Mutating a nanobody against a Borrelia cytosolic protein

A lone tyrosine stands out among the lysines, arginines, asparagines and aliphatic side chains of a helical site on a cytosolic protein from Borrelia. This protein, whose sequence here may represent a single domain, was the target for a nanobody. All structures and binding effects described are computed estimates that only experiments could confirm.

Target: MKILKVVNYIFSLYEANINRMEQNEAIKLLSELEEIIRINIEIIKNSEEYYNQDENAKYISQLRNKRNKIMNSYIKILKEA

Starting nanobody: QVQLVESGGGLVQAGGSLRLSCAVSGRTYSINVYGWFRQAPGKEREFVAGISGDGSSTYVADSAKGRFTISRDNAKNSVYLQMDSLKPEDTALYYCAADEDFFIAFISDPDDYDYWGQGTQVTVSS

Predicted complex (target, then binder):
């Protein structure tokens, strides 16, 4: 799965819905975007380590899962707005 | 890193049932989505059903809803497609697919799956 494709999709949904959002919804979504960015930075940092150790691979997989759950929740909110 | 092997295909009469299996090996902890796709001759691959890597969420295409059930057995590292009330239009080569990332909005897009099996043939006779 290409992360940039998902990011572009999220921006498209955000753009289509921004004028109909209440302020509290917008603040919540911006906070979730910040967390997504933070997790992606952590993934990149750990991907520069020597890859082939099960502990590092498991940690990256856990980070991906956490990020993807936030992104799926974000998409659901934007489609319902 | 991950290998998928399908089995359970065959010839069945309309109205019958088949259960497809997908044996998953390698770094299975990294997989967050599994999908079943099918391809009839001359057609594009079509999403049939998907399941999250932890088995908690399932998704079935409208053409298969009520007839097909996807499930996962973590202990056996296997994904299953139970196909009931089979129709001639279900005739296709069925593929198991997997990816490290799960996004519900893209669950039906075959280009978003990095790992594929070689397929198992299902033929439904009238």
């Amino acid at each position: 799965m290409k992360i940039l494709k998902v990011v572009n999709y999220i921006f498209s949904l955000y753009e289509a819905n921004i004028n109909r959002m209440e302020q509290n919804e917008a603040i919540k979504l911006l906070s979730e975007l910040e967390e997504i960015i933070r997790i992606n930075i952590e993934i990149i940092k750990n991907s520069e380590e020597y890859y082939n150790q099960d502990e590092n691979a498991k940690y990256i997989s856990q980070l991906r899962n956490k990020r993807n759950k936030i992104m799926n929740s974000y998409i659901k909110i934007l489609k319902e707005a | 890193q991950v290998q998928l092997v399908e089995s359970g295909g065959g010839l069945v009469q309309a109205g019958g049932s088949l259960r497809l299996s997908c044996a998953v090996s390698g770094r299975t902890y990294s997989i967050n989505v599994y999908g079943w796709f099918r391809q009839a001759p001359g057609k594009e691959r079509e999403f049939v059903a998907g399941i999250s890597g932890d088995g908690s969420s399932t998704y079935v295409a409208d053409s298969a809803k009520g007839r097909f059930t996807i499930s996962r057995d973590n202990a056996k590292n296997s994904v299953y497609l139970q196909m009931d009330s089979l129709k001639p239009e279900d005739t296709a080569l069925y593929y198991c697919a997997a990816d490290e990332d799960f996004f519900i909005a893209f669950i039906s897009d075959p280009d978003d799956y990095d790992y594929w099996g070689q397929g198992t043939q299902v033929t439904v006779s009238s």

Residues are numbered sequentially along each chain, not by an antibody scheme. In the starting model, the binder's CDR3 loop laid F103 and F106 on a patch including target I3, V6, Y9 and M71, while its acidic residues paired with target K5, R64 and R67. CDR1 lay beside target A57 and K58. Each round mutated the best design so far, called the parent.

Round 1 introduced S30Y in CDR1, which was predicted to be tolerated, with no clear gain. The serine had only grazed target S61, and the tyrosine rested against target A57 instead. The starting design remained the parent.

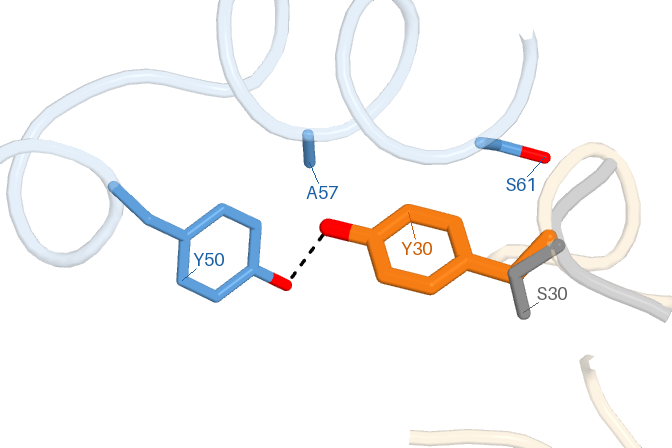
S30Y near target Y50, A57 and S61, with the old side chain gray, the new one orange and target residues blue. The close-ups each come from a single predicted structure, whose polar contacts are dashed; the text counts only contacts that most of the models share.

Round 2 combined S30I with D112I in CDR3, and the pair was expected to enhance affinity. Binder I30 lightly touched target A57 and S61. Position 112 exchanged a salt bridge with target K5 for packing and a backbone hydrogen bond with target K2. Binder D114 also paired with that lysine, while binder A105 left target Y9. Neither mutation could be credited separately, and both were carried forward.

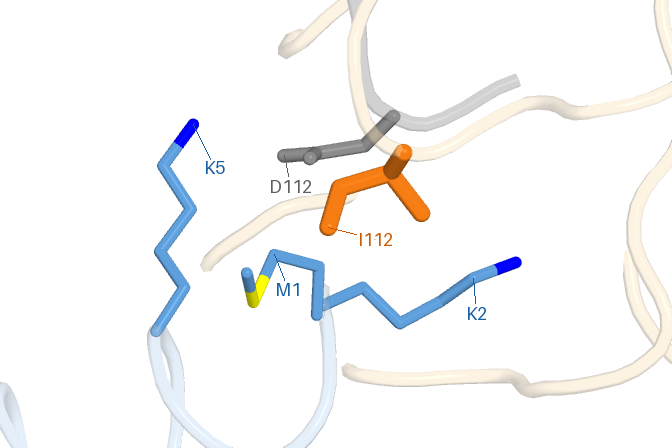
D112I beside target M1, K2 and K5.

In round 3, F106Y in CDR3 was disfavored by the calculation. The phenylalanine had lain against target K5, V6 and Y9, and the tyrosine lost the Y9 contact. Its added hydroxyl may have suited this largely nonpolar surface poorly. The parent kept F106.

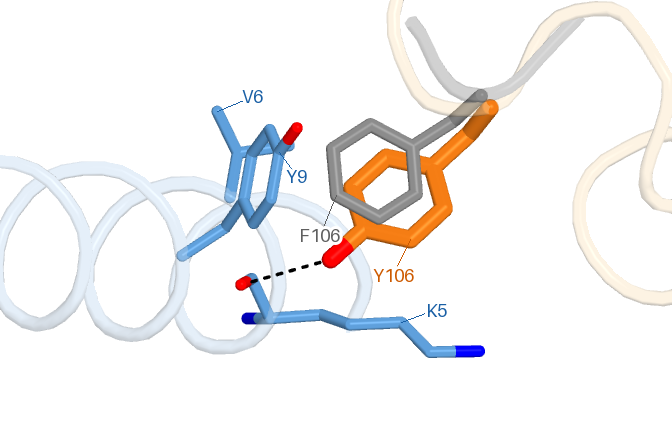
F106Y with target K5, V6 and Y9.

With I104P in CDR3, in round 4, the modelled interaction got stronger. Isoleucine had packed against target N72 and made a backbone hydrogen bond to it, whereas proline hardly reached it. Binder D101 gained packing against target N68. These contacts do not readily explain the gain, though proline's restricted backbone may have steadied the loop. I104P joined the parent.

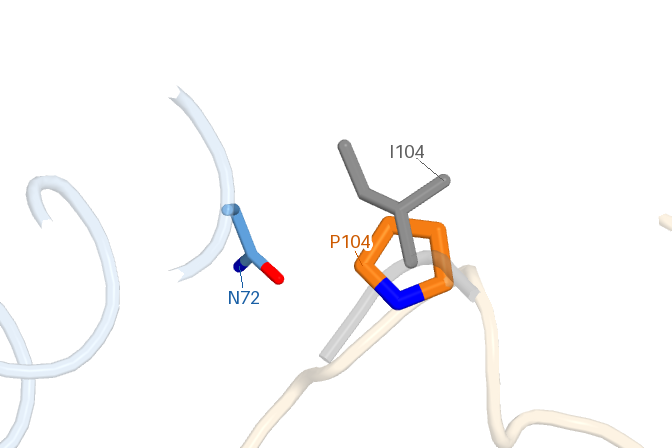
I104P next to target N72.

Round 5 tried Y29Q in CDR1, and predicted affinity stayed about the same. The tyrosine had hydrogen-bonded to target D54 and leaned on A57 and K58, while glutamine found no lasting contact. Those interactions apparently contributed little overall. The mutation was not kept.

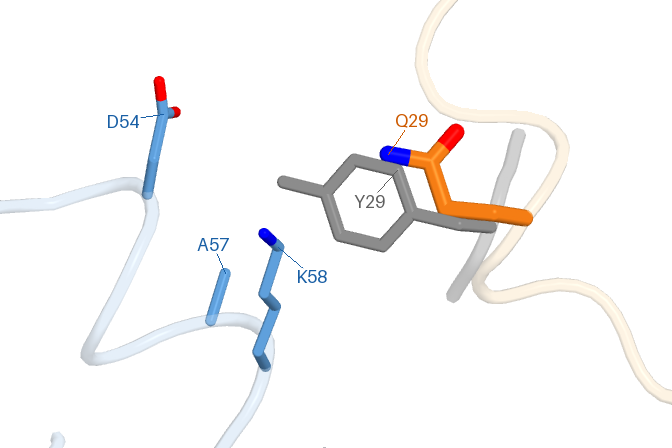
Y29Q near target D54, A57 and K58.

Round 6 paired F103Y with F106Q in CDR3, a combination predicted to be severely damaging. The ring at 103 lost target I3 and N68 and met R67, while glutamine at 106 retained only a faint touch on target V6. Binder E100 also lost its salt bridge to target R64. Poorer nonpolar packing was a plausible cause, but this round could not divide the blame. Both mutations were dropped.

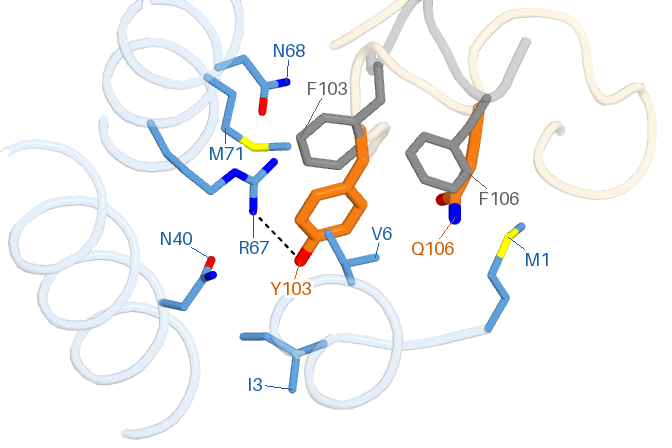
F103Y and F106Q among target I3, V6, R67, N68 and M71.

E100N, made in CDR3 in round 7, was expected to reduce affinity greatly. Glutamate had packed along target R64 and formed a salt bridge with it, and the asparagine residue managed only a backbone hydrogen bond. Several CDR1 contacts disappeared too. Asparagine is both shorter and neutral, so lost reach or lost charge could have been responsible. E100 stayed.

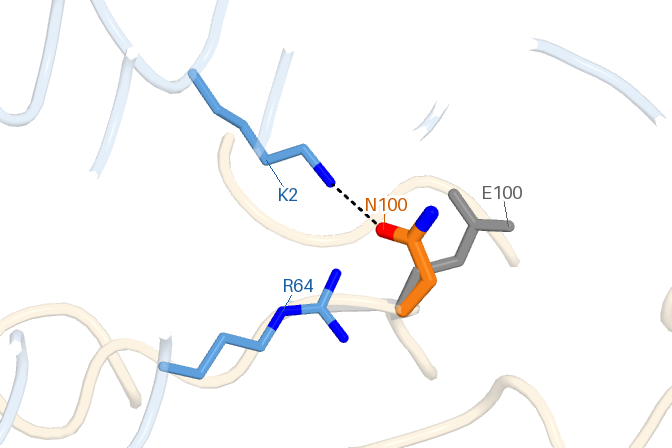
E100N with target K2 and R64, the old binder laid onto the new pose.

In round 8, the calculation was indifferent to D114F in CDR3. The salt bridge to target K2 vanished, as did the backbone hydrogen bond from binder I112, and the phenylalanine found no stable partner. New contacts, from binder Q1 to target Y51 and binder D101 to target K2, may have compensated. The parent was unchanged.

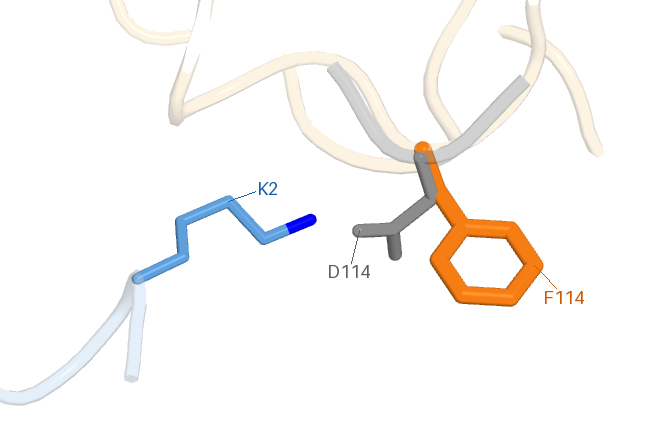
D114F beside target K2.

Round 9 tested D114S, which was predicted to be tolerated without benefit. Serine only brushed target K2, and binder I112 again lost its backbone hydrogen bond. With such different replacements accepted, the salt bridge at 114 appeared dispensable, although the parent retained it.

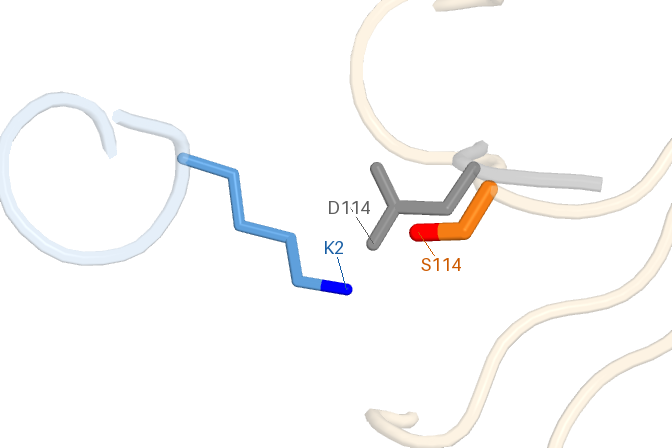
D114S beside target K2.

I112Y in round 10 left the modelled interaction about as strong as before. Tyrosine preserved the backbone hydrogen bond and packing with target K2 and also reached target K5. That lysine, however, lost its contacts with binder F106 and D109, so gains and losses may have cancelled. Isoleucine remained.

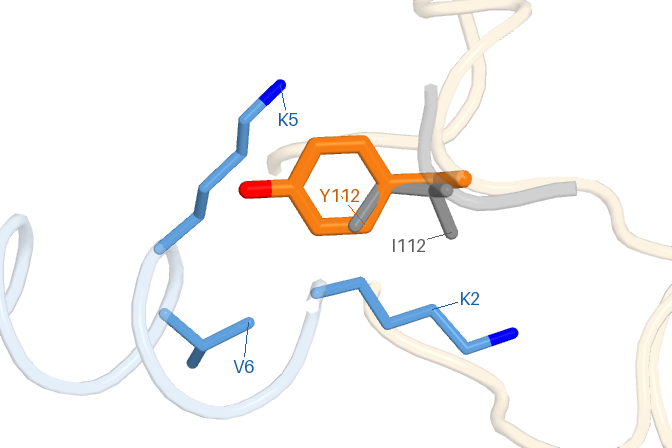
I112Y with target K2, K5 and V6.

Round 11 brought F106W, which the calculation strongly disfavored. Tryptophan still touched target K5, V6 and Y9 and added I75, while binder D101 lost a salt bridge to target K2. The local contacts do not account for so large a penalty, but the bulkier ring may have shifted the loop. It was discarded.

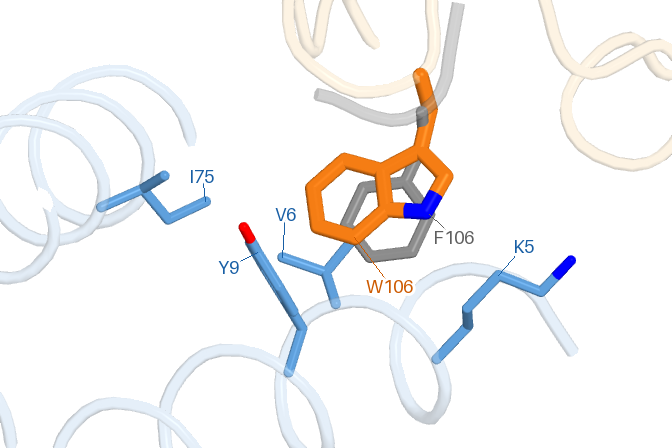
F106W among target K5, V6, Y9 and I75.

When round 12 combined D101N and F103Y in CDR3, the modelled interaction got much weaker. Aspartate had formed salt bridges with target K2, R64 and R67, whereas neutral asparagine offered only hydrogen bonds to R67 and N68. The tyrosine hydrogen-bonded to that same pair but lost target I3. Either mutation could have caused the decline, and neither was kept.

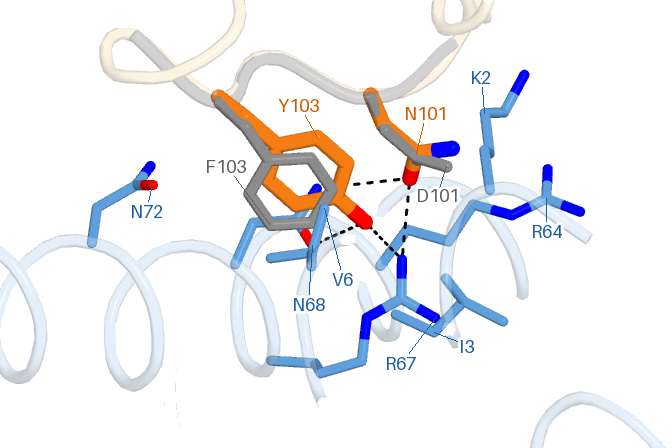
D101N and F103Y among target K2, I3, V6, R64, R67 and N68.

Round 13 made F103Y alone, and it was predicted to be highly damaging. The ring gained a hydrogen bond to target R67 but gave up packing on I3 and N68, and CDR1 lost polar contacts. Every variant with this tyrosine had lost target I3, suggesting that accommodating the hydroxyl drew the ring from its nonpolar seat. F103Y could therefore have explained much of rounds 6 and 12. Phenylalanine stayed.

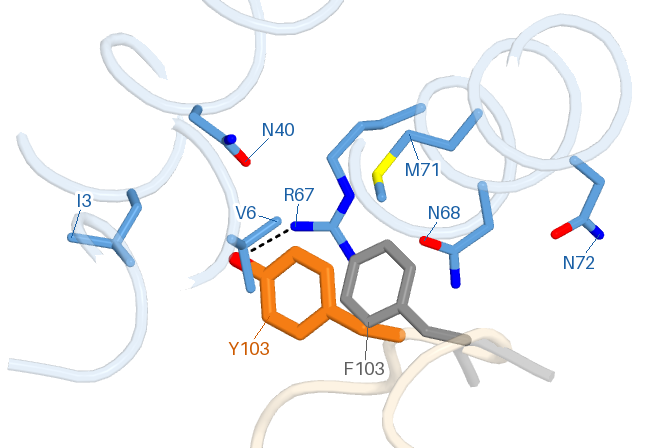
F103Y with target I3, V6, R67, N68 and M71.

In round 14, F106A was expected to reduce affinity sharply. Alanine made no sustained contact where the ring had covered target K5, V6 and Y9. A methyl group was probably too small to bury that surface, and the mutation was set aside.

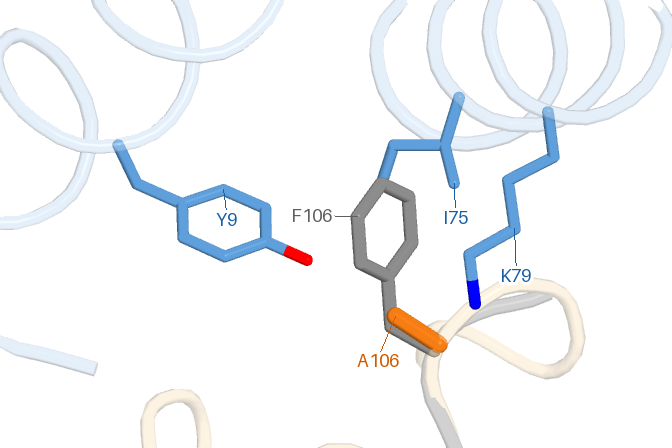
F106A with target Y9, I75 and K79, the old binder laid onto the new pose.

Round 15 introduced D99S in CDR3, which was predicted to be advantageous. Aspartate had packed against target K2 and formed a salt bridge with it. Serine hydrogen-bonded to the lysine instead, and binder D101 gained packing against it. With other binder acids already around that lysine, a small neutral residue may have eased crowding of negative charge. D99S entered the parent.

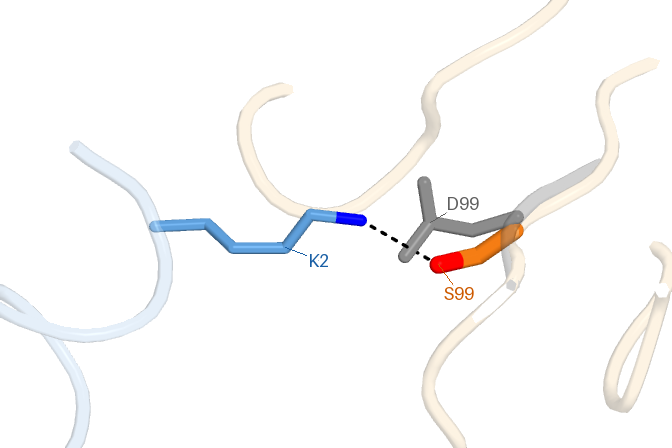
D99S next to target K2.

N32F in CDR1, the mutation of round 16, was heavily disfavored by the calculation. Asparagine had hydrogen-bonded to target N65. The variant could not be placed reliably on the target, so its contacts are unknown, and a poor fit of the large ring is only a guess. N32 was retained.

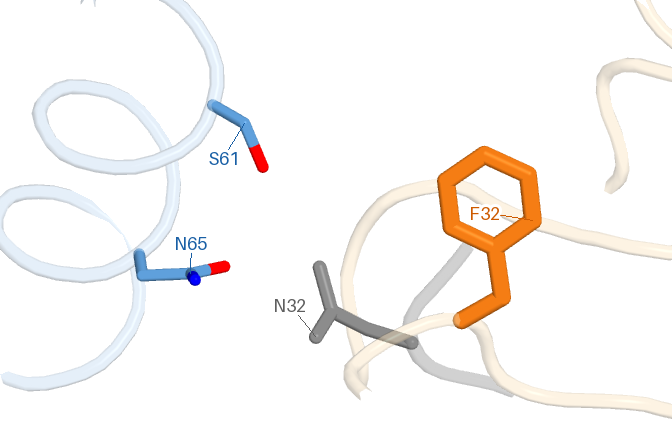
N32F near target S61 and N65, the variant laid onto the earlier design's pose.

With P104L in round 17, the modelled interaction got weaker. Leucine restored the backbone hydrogen bond to target N72, but packing was lost between binder D101 and target N68 and between binder R27 and target A57. Proline had now outperformed both isoleucine and leucine, suggesting that loop shape mattered more than this bond. It stayed in the parent.

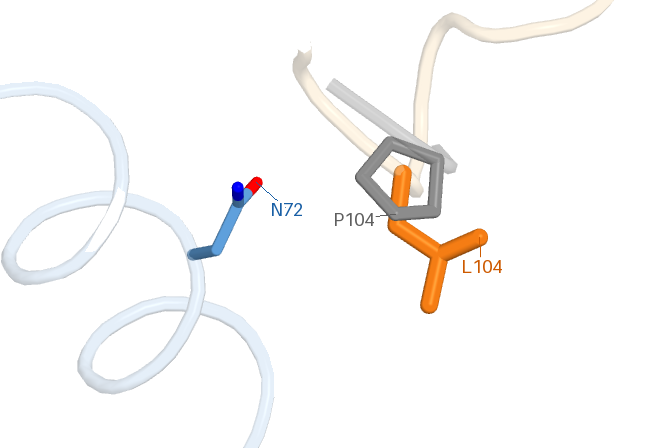
P104L next to target N72.

Round 18 tested D101E, which was expected to reduce affinity substantially. Glutamate kept the salt bridges to target R64 and R67 and packed against K2, I3 and R64, but lost the K2 salt bridge and all contact with target N68. Since the charge was unchanged, the extra methylene probably misplaced the carboxylate. Aspartate was kept.

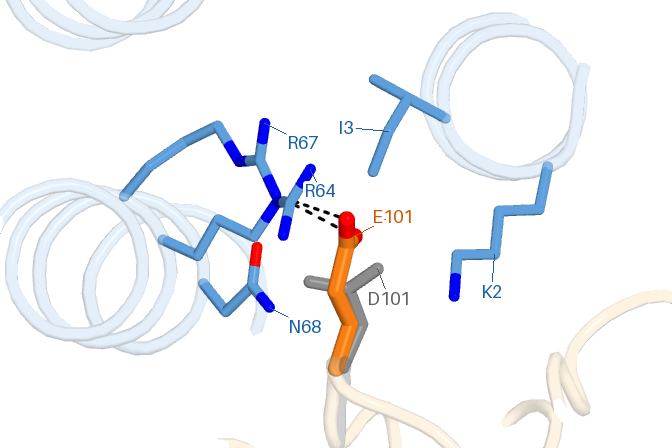
D101E among target K2, I3, R64, R67 and N68.

In round 19, I112T was predicted to be tolerated, with no clear advantage. Threonine made the same backbone hydrogen bond and packing with target K2 as isoleucine. A contact made through the backbone may explain why varied side chains served here. The parent was left as it was.

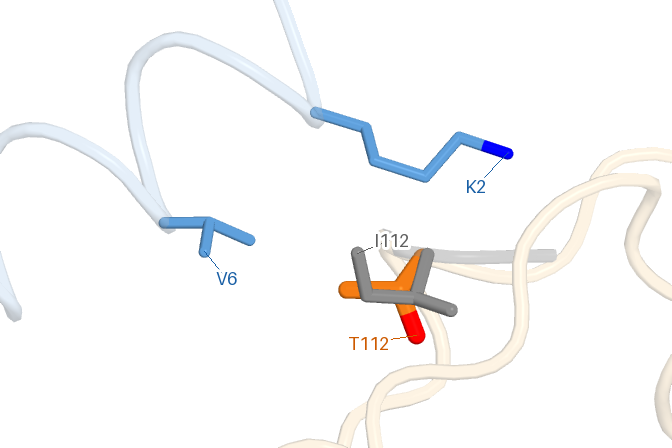
I112T with target K2 and V6.

The best design overall carried S30I, D99S, I104P and D112I. The calculation favored it by a wide margin over the starting nanobody, with moderate confidence in the predicted interface.

Final nanobody: QVQLVESGGGLVQAGGSLRLSCAVSGRTYIINVYGWFRQAPGKEREFVAGISGDGSSTYVADSAKGRFTISRDNAKNSVYLQMDSLKPEDTALYYCAASEDFFPAFISDPDIYDYWGQGTQVTVSS

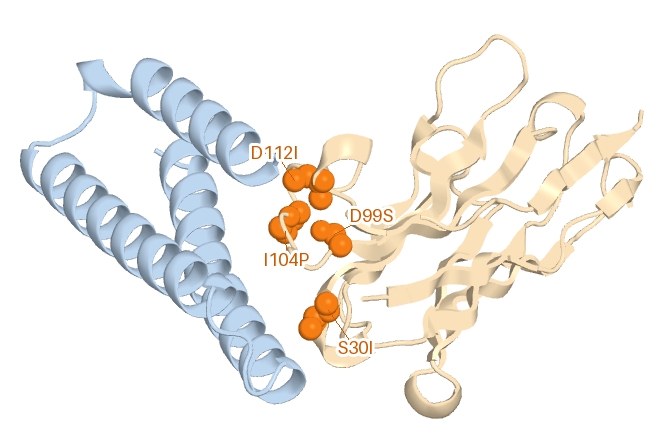
The whole final complex, with the target pale blue, the binder pale orange and side chains that differ from the start as orange spheres.

Against this target, the predictions favor a CDR3 that sets plain aromatic rings beside well-placed acids. Binder F103 covers target I3, V6, N68 and M71, and binder F106 covers target K5, V6 and Y9. Glutamate at 100 reaches target R64, and aspartate at 101 fits among target K2, R64, R67 and N68. Around that core, the calculation prefers proline at binder position 104, a small neutral serine at 99, and asparagine over phenylalanine at 32, facing target N65. Binder positions 29, 30, 112 and 114 appear more permissive, with isoleucines at 30 and 112 favored as a pair.

The predictions argue against adding a hydroxyl to either of those CDR3 rings, enlarging or shrinking the one at 106, replacing the acid at 100 with a shorter amide, or lengthening the acid at 101. At these central positions they favor an exact match of size and polarity, even over substitutions that bring new contacts.